# Fitting a nanobody to a strand and helix of PncC

The surface this nanobody covers on nicotinamide-nucleotide amidohydrolase PncC, from Actinomycetes, centres on a β-strand and the neighbouring C-terminal helix. The strand offers backbone groups for hydrogen bonding and valines for packing, while the helix presents leucines beside charged side chains.

Target sequence: MSDASALLDLLRERGWTVAVAESLTGGQVASALVDVPGASAVMRGGVVAYATDVKRDVLGVDAALLAAEGAVHPEVARQMAAGVAALLGADVGIATTGVAGPDPQDGKDVGTVCIAVRTPVGEVVQTFHIDGDRAAIRSATTARALSETLLAL

Starting nanobody: DVQLVESGGGLVQPGGSLRLSCAASGRTSSIYLMGWFRQAPGKAREFVVAINRNGYTLDAVSLEGRFTISRDNAKNTVYLQINSLRPEDTAVYYCASVVSLDYTYENELSRFNYWGQGTLVTVSS

In silico complex, binder last:
Amino acid sequence: MSDASALLDLLRERGWTVAVAESLTGGQVASALVDVPGASAVMRGGVVAYATDVKRDVLGVDAALLAAEGAVHPEVARQMAAGVAALLGADVGIATTGVAGPDPQDGKDVGTVCIAVRTPVGEVVQTFHIDGDRAAIRSATTARALSETLLAL
Amino acid sequence: DVQLVESGGGLVQPGGSLRLSCAASGRTSSIYLMGWFRQAPGKAREFVVAINRNGYTLDAVSLEGRFTISRDNAKNTVYLQINSLRPEDTAVYYCASVVSLDYTYENELSRFNYWGQGTLVTVSS
């Protein structure tokens, strides 16, 4: 059983819905969830908030935070997760932001990623490094977002 | 708060198996995640495996399934089954738990709030 399938089963058992906010992963988290038959029972949708101003204007990420820390930061991820859950009326929000490369961004090295999961019972926010090229970083971030959500439930 | 007590360490031969136990006491209903780390002589403490309250497990990819975590909710205890033991598995094995969601984790080590004292596993010919 894939993590995406297990996540959707658990969400259905809890009566919870999920929304995703993605930057570097570009929609891969949402796609992994939608790939599972029956996802419509719990999947509300998502926002690919790739540009910094979209994080602010659509997801409500604090402007001063973005100016001070850039778009790759654990608090930015936390606010993206909370923002997308509120925007789409979901119980669970999953957010990804990070540097897929090939160049560093906002003073952060390639492979620096932040993942946030917001649920009705708490929030988990993590920063970590993933080795690899752009595709590997995006793919590993996607997998980690799903596993981190499962751990937080 | 939470106290963790490991047991089951000892001397084993290469190719053997060992089961470690970690009994939790205190505010055990607050535990989101329990897991195992290990620290070999002269090396950093490294993540081995964890299990959450729903039974979902996450293990270190480099250990390739030789380490299996399980839990007994009635006893507030998690177990680490170590199979096909190798000399490089010689380490102090630590139980750890997460009792609340933190704002930020920079690595698996910093995620865990409470730690046991460790139990030594020695694999020698």

Residues are numbered sequentially along each chain, not by an antibody scheme. All structures and outcomes here come from computation, and none has been measured.

At the start, the binder's CDR2 lies against the helix around target L150 and L151, and CDR3 follows the strand from target G122 to T127. Each step makes one edit to the working design, the best design so far, which is initially the starting nanobody.

## Step 1: Y105E

Y105E is predicted to underperform the working design by a wide margin. In CDR3, Y105 rests against target V124 and Q126 and pairs its backbone with target V125 and T127. With glutamate, no reliable binding arrangement emerges. A carboxylate is probably a poor cover for valine, and may be repelled by nearby target E148. Tyrosine stays.

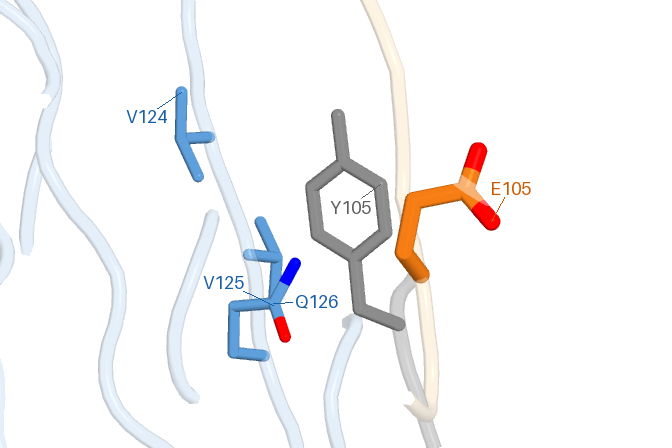
Y105E beside target V124, V125 and Q126, with the old side chain in gray, the new one in orange and target residues in blue. Throughout, dashed lines are the polar contacts of just the one model drawn; some don't hold up in repeat predictions, and the text doesn't count them.

## Step 2: L109E

The bottom line on L109E is that predicted binding is about the same. Neither side chain at this CDR3 position keeps in touch with the target, which may be why a charge is tolerated. Binder Y103 gains a backbone hydrogen bond to target V125 without evident benefit, and the edit is set aside.

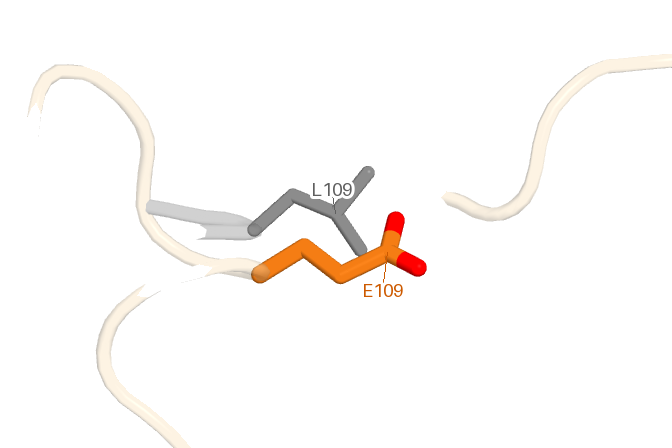
L109E, with no target residue near enough to show.

## Step 3: L101G

According to the prediction, L101G makes the binder far worse at holding the target. This CDR3 leucine lies across target G122, E123 and V124, and the glycine variant cannot be placed with confidence. Glycine removes the packing surface and may also loosen the loop. Leucine remains.

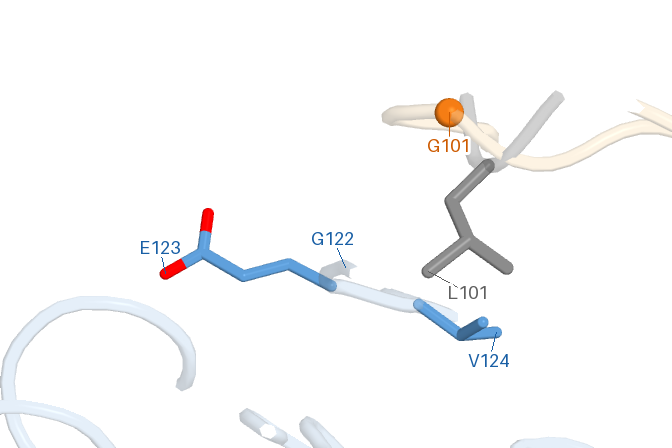
L101G beside target G122, E123 and V124.

## Step 4: Y56F

Carrying Y56F, the binder is expected to attach less firmly. In CDR2, Y56 hydrogen-bonds to target D3 and nestles among target D3, S147, L150 and L151. Phenylalanine keeps only the L150 contact, and binder R111 loses its hydrogen bond to target Q126. The hydroxyl seems to anchor the ring where it packs most fully. The edit is dropped.

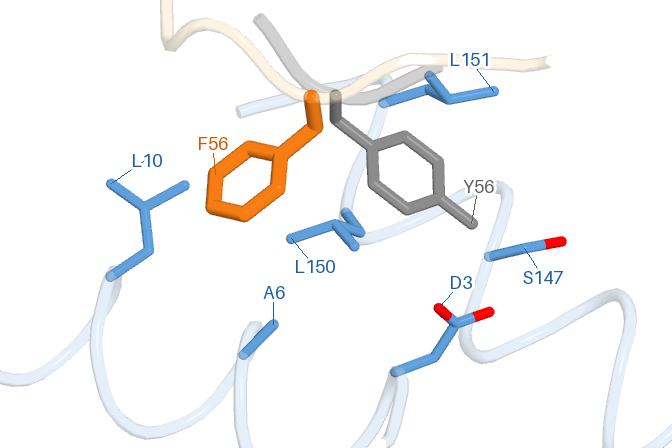
Y56F among target D3, S147, L150 and L151.

## Step 5: T104I

From what the model says, T104I likely has little effect on binding. The CDR3 threonine touches target P74, whereas isoleucine touches target V125, and binder L101 gains a backbone hydrogen bond to target E123. The similar branched side chains appear to offer comparable packing. Threonine is retained.

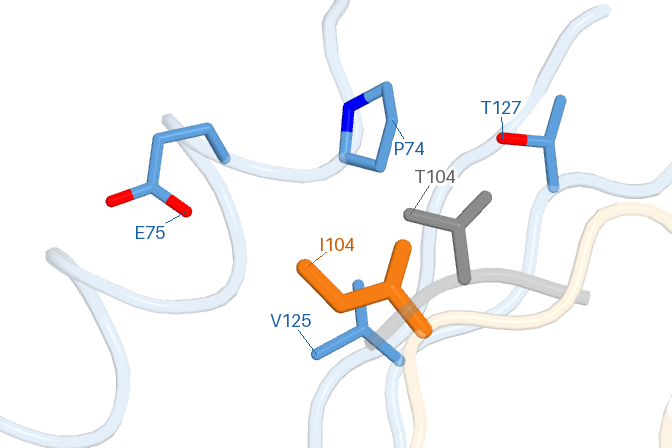
T104I near target P74, E75, V125 and T127.

## Step 6: R111V

Set against the working design, R111V falls far short in predicted binding. In CDR3, R111 forms a salt bridge with target E148 and a hydrogen bond to target Q126, although it sits near the positive target R144. Valine yields no dependable model of the complex. Losing the salt bridge plausibly costs more than relieving the repulsion gains, and arginine stays.

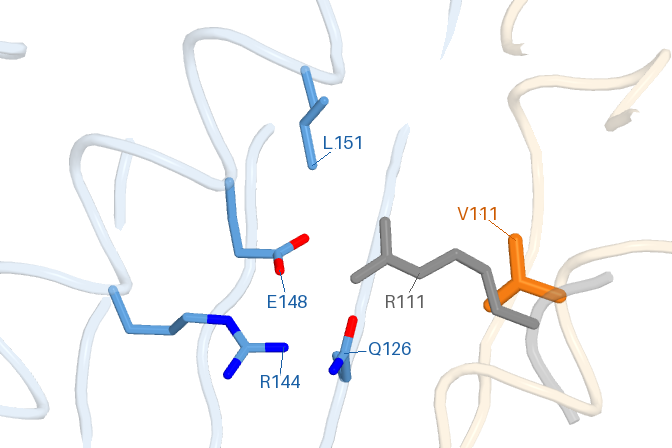
R111V with target Q126, R144, E148 and L151.

## Step 7: N52M

For N52M, the upshot is much poorer predicted binding. In CDR2, N52 hydrogen-bonds to the backbone of target L150 and L151, near the end of the helix, where carbonyls commonly lack partners. The methionine variant finds no convincing fit, presumably because its longer side chain cannot donate a hydrogen bond. The edit is discarded.

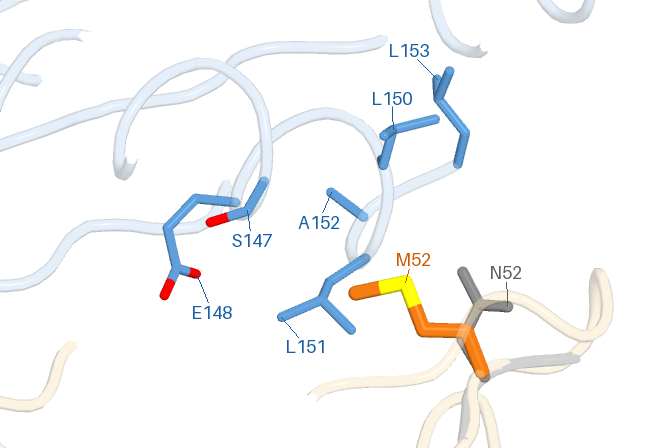
N52M, with the variant laid onto the earlier design's pose, near target L150, L151, A152 and L153.

## Step 8: D102N

According to the prediction, D102N makes the binder better at holding the target. The CDR3 aspartate only grazes target E123 and V125, while asparagine hydrogen-bonds to the E123 backbone. Next door, binder Y103 now pairs its backbone with target E123 and V125 and leans on target V124, though binder R111 loses its hydrogen bond to target Q126.

The amide supplies a donor that aspartate lacks and removes a negative charge beside a glutamate, which probably lets the loop settle along the strand. D102N enters the working design.

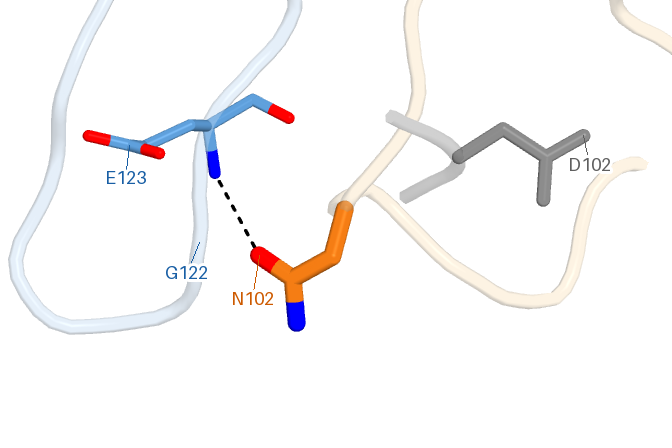
D102N, with the old binder laid onto the new pose, beside target G122 and E123.

## Step 9: Y105F

With Y105F, the binder is expected to attach more firmly. In the working design, Y105 by now hydrogen-bonds to target Q126 and E148. Phenylalanine gives up those bonds but preserves the packing against target V124 and Q126 and the backbone pairing with V125 and T127. Binder N102 gains contact with target G122, while binder L101 leaves target G122 and V124.

The ring thus seems to be the useful part, and the hydroxyl's bonds may not repay the cost of taking it out of water. Y105F is carried forward.

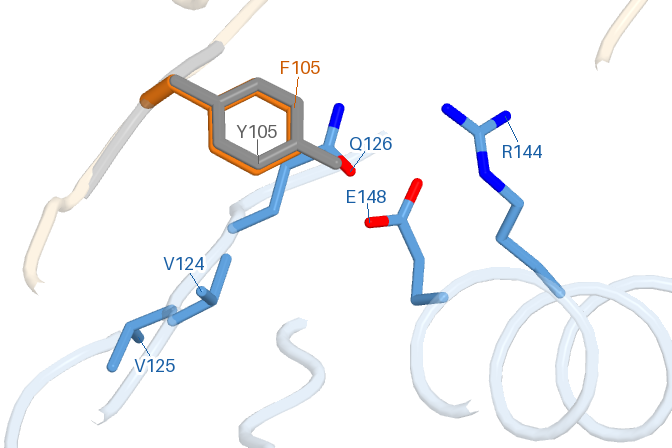
Y105F among target V124, V125, Q126, R144 and E148.

## Step 10: V99T

The model suggests that V99T likely enhances binding. Neither residue at this CDR3 position makes lasting contact with the target, and elsewhere binder L101 loses contact with target A152. The contacts do not explain the gain, though an effect on loop shape is possible. V99T joins the working design.

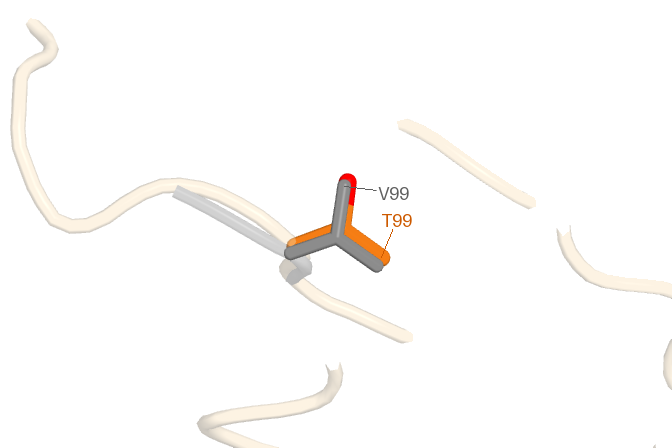
V99T, with no target residue close enough to appear.

## Step 11: T104W

T104W is predicted to underperform the working design severely. Binder T104 now rests on target V125, and tryptophan keeps that contact while also reaching target P74 and E75. Binder L101 regains target A152, but binder N102 loses its packing against target G122. Since isoleucine is tolerated in step 5, the much larger ring may displace the loop despite touching more of the target. The edit is rejected.

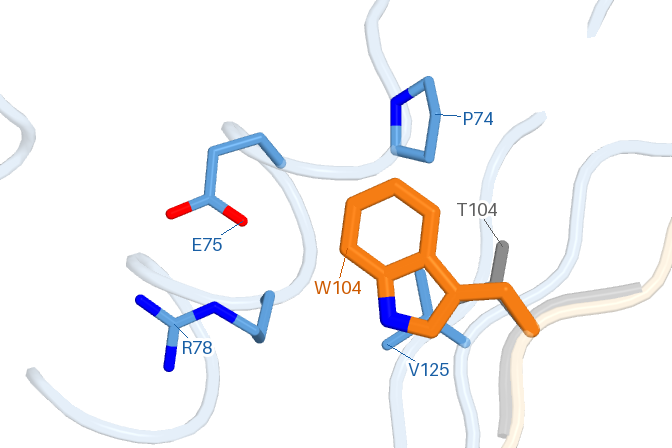
T104W near target P74, E75, R78 and V125.

## Step 12: Y56Q

The bottom line on Y56Q is poorer predicted binding. Like phenylalanine, glutamine touches only target L150, giving up the hydrogen bond to target D3 and the wider packing. Together these variants suggest that the site needs a ring and a hydroxyl at once. Tyrosine is kept.

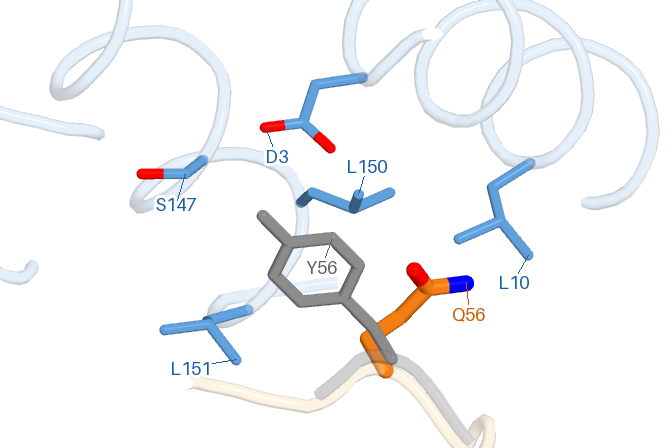
Y56Q among target D3, L10, S147, L150 and L151.

## Step 13: L58Y

By the prediction, L58Y leaves the binder about as good at holding the target. Either side chain at this CDR2 position lies against target L151, so a nonpolar face may be all that is needed. Binder L101 gains contact with target A152, while binder N54 loses its hydrogen bond to target R14. The working design keeps leucine.

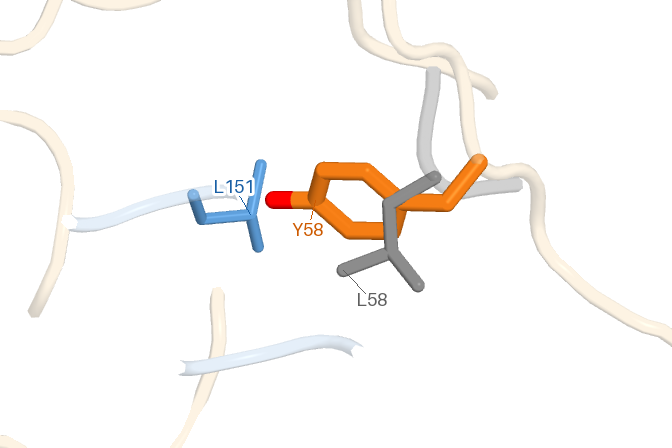
L58Y beside target L151.

## Step 14: Y103F

Carrying Y103F, the binder is expected to attach far less firmly. The CDR3 residue still packs against target V124 and pairs with the V125 backbone, but its backbone hydrogen bond to target E123 disappears. Binder L101 shifts from target V121 to G122 and V124, and binder N102 stops packing against G122. The hydroxyl has no hydrogen-bond partner on the target in the working design, so it may act indirectly by positioning the loop. The edit is not adopted.

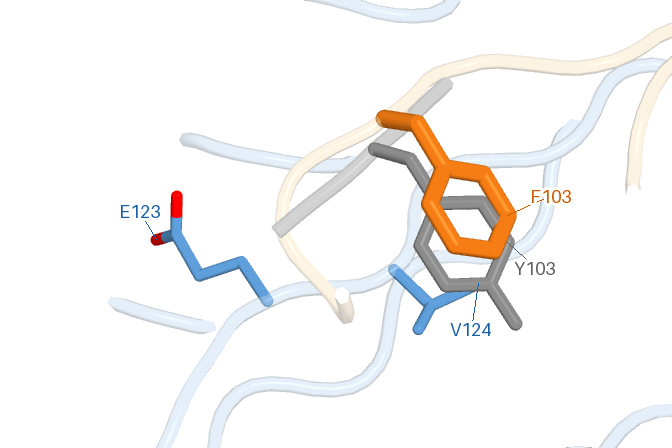
Y103F beside target E123 and V124.

## Step 15: F105D

From what the model says, F105D likely diminishes binding sharply. Binder F105 covers target V124, Q126 and E148 while its backbone pairs with the strand, and aspartate leaves no trustworthy placement. As with glutamate in step 1, the probable cause is loss of the ring combined with a negative charge near target E148. Phenylalanine remains.

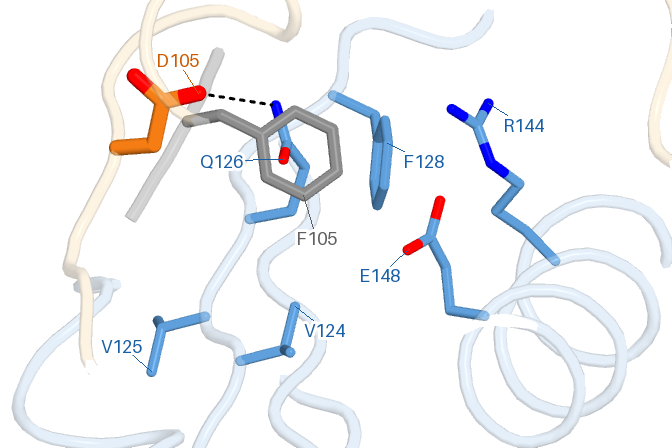
F105D among target V124, Q126, F128, R144 and E148.

## Step 16: L101I

Compared with the working design, L101I falls short in predicted binding. Isoleucine preserves leucine's contact with target V121 and its backbone hydrogen bond to target E123, but binder N102 no longer packs against target G122. Branching closer to the backbone may nudge that neighbour out of place. Leucine is retained.

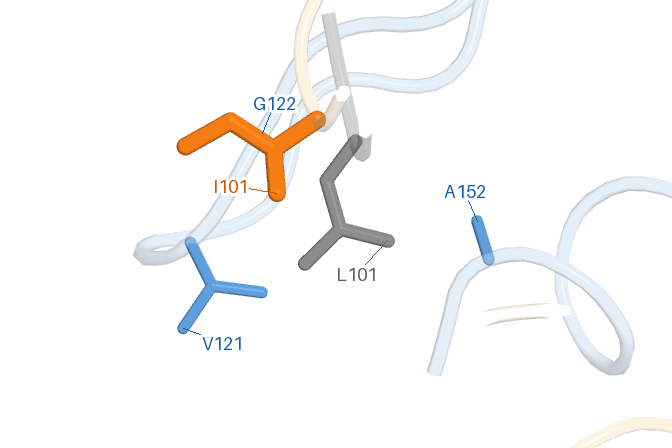
L101I near target V121, G122 and A152.

## Step 17: F105Y

For F105Y, the result is much poorer predicted binding. Tyrosine keeps the backbone pairing and the contacts with target V124 and Q126, but loses the packing against target E148 without recovering its earlier side-chain hydrogen bonds. Binder N102 loses its packing against target G122, while binder L101 gains target A152. As step 9 suggests, a hydroxyl seems ill-suited here, and phenylalanine stays.

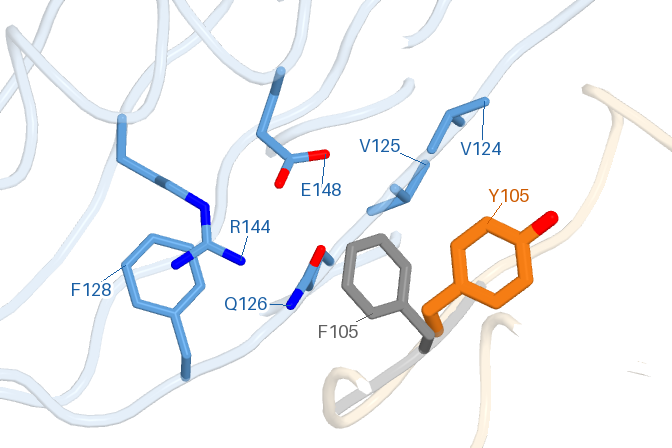
F105Y among target V124, Q126, F128, R144 and E148.

## The resulting design: V99T/D102N/Y105F

The best design carries V99T/D102N/Y105F. It is predicted to bind far better than the starting nanobody, and its interface is modelled with confidence.

Final sequence: DVQLVESGGGLVQPGGSLRLSCAASGRTSSIYLMGWFRQAPGKAREFVVAINRNGYTLDAVSLEGRFTISRDNAKNTVYLQINSLRPEDTAVYYCASVTSLNYTFENELSRFNYWGQGTLVTVSS

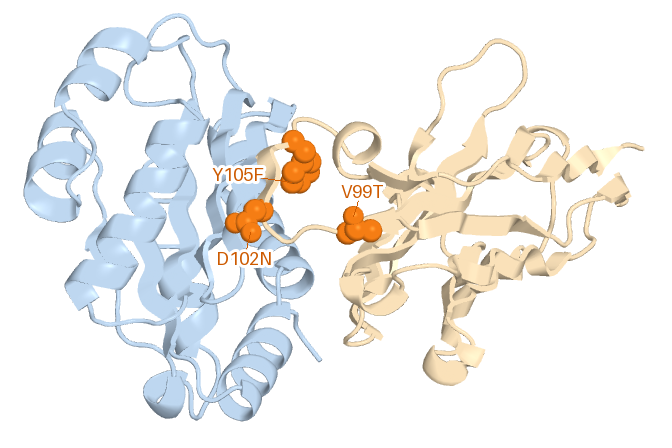
The whole final complex, with the target in pale blue, the binder in pale orange and the V99T/D102N/Y105F side chains as orange spheres.

## What this target wants from a binder

The predictions favor a CDR3 that pairs its backbone with target E123, V125 and T127. Along that stretch of the binder they prefer leucine at 101, a neutral amide at 102, tyrosine at 103, a modestly sized side chain at 104 and phenylalanine at 105. Binder R111 supplies a positive partner for target E148, and threonine is favored at binder position 99 for reasons the contacts do not show.

On the helical side, they favor a small hydrogen-bond donor at binder position 52 for the target's backbone, and tyrosine at 56 to reach target D3 while covering target L150 and L151. Binder positions 58 and 109 tolerate the replacements tried.

The binder changes they disfavor are acidic residues or tyrosine at 105, glycine or isoleucine at 101, tryptophan at 104, the nonpolar replacements tried at 52 and 111, and loss of the tyrosine hydroxyl at 56 or 103.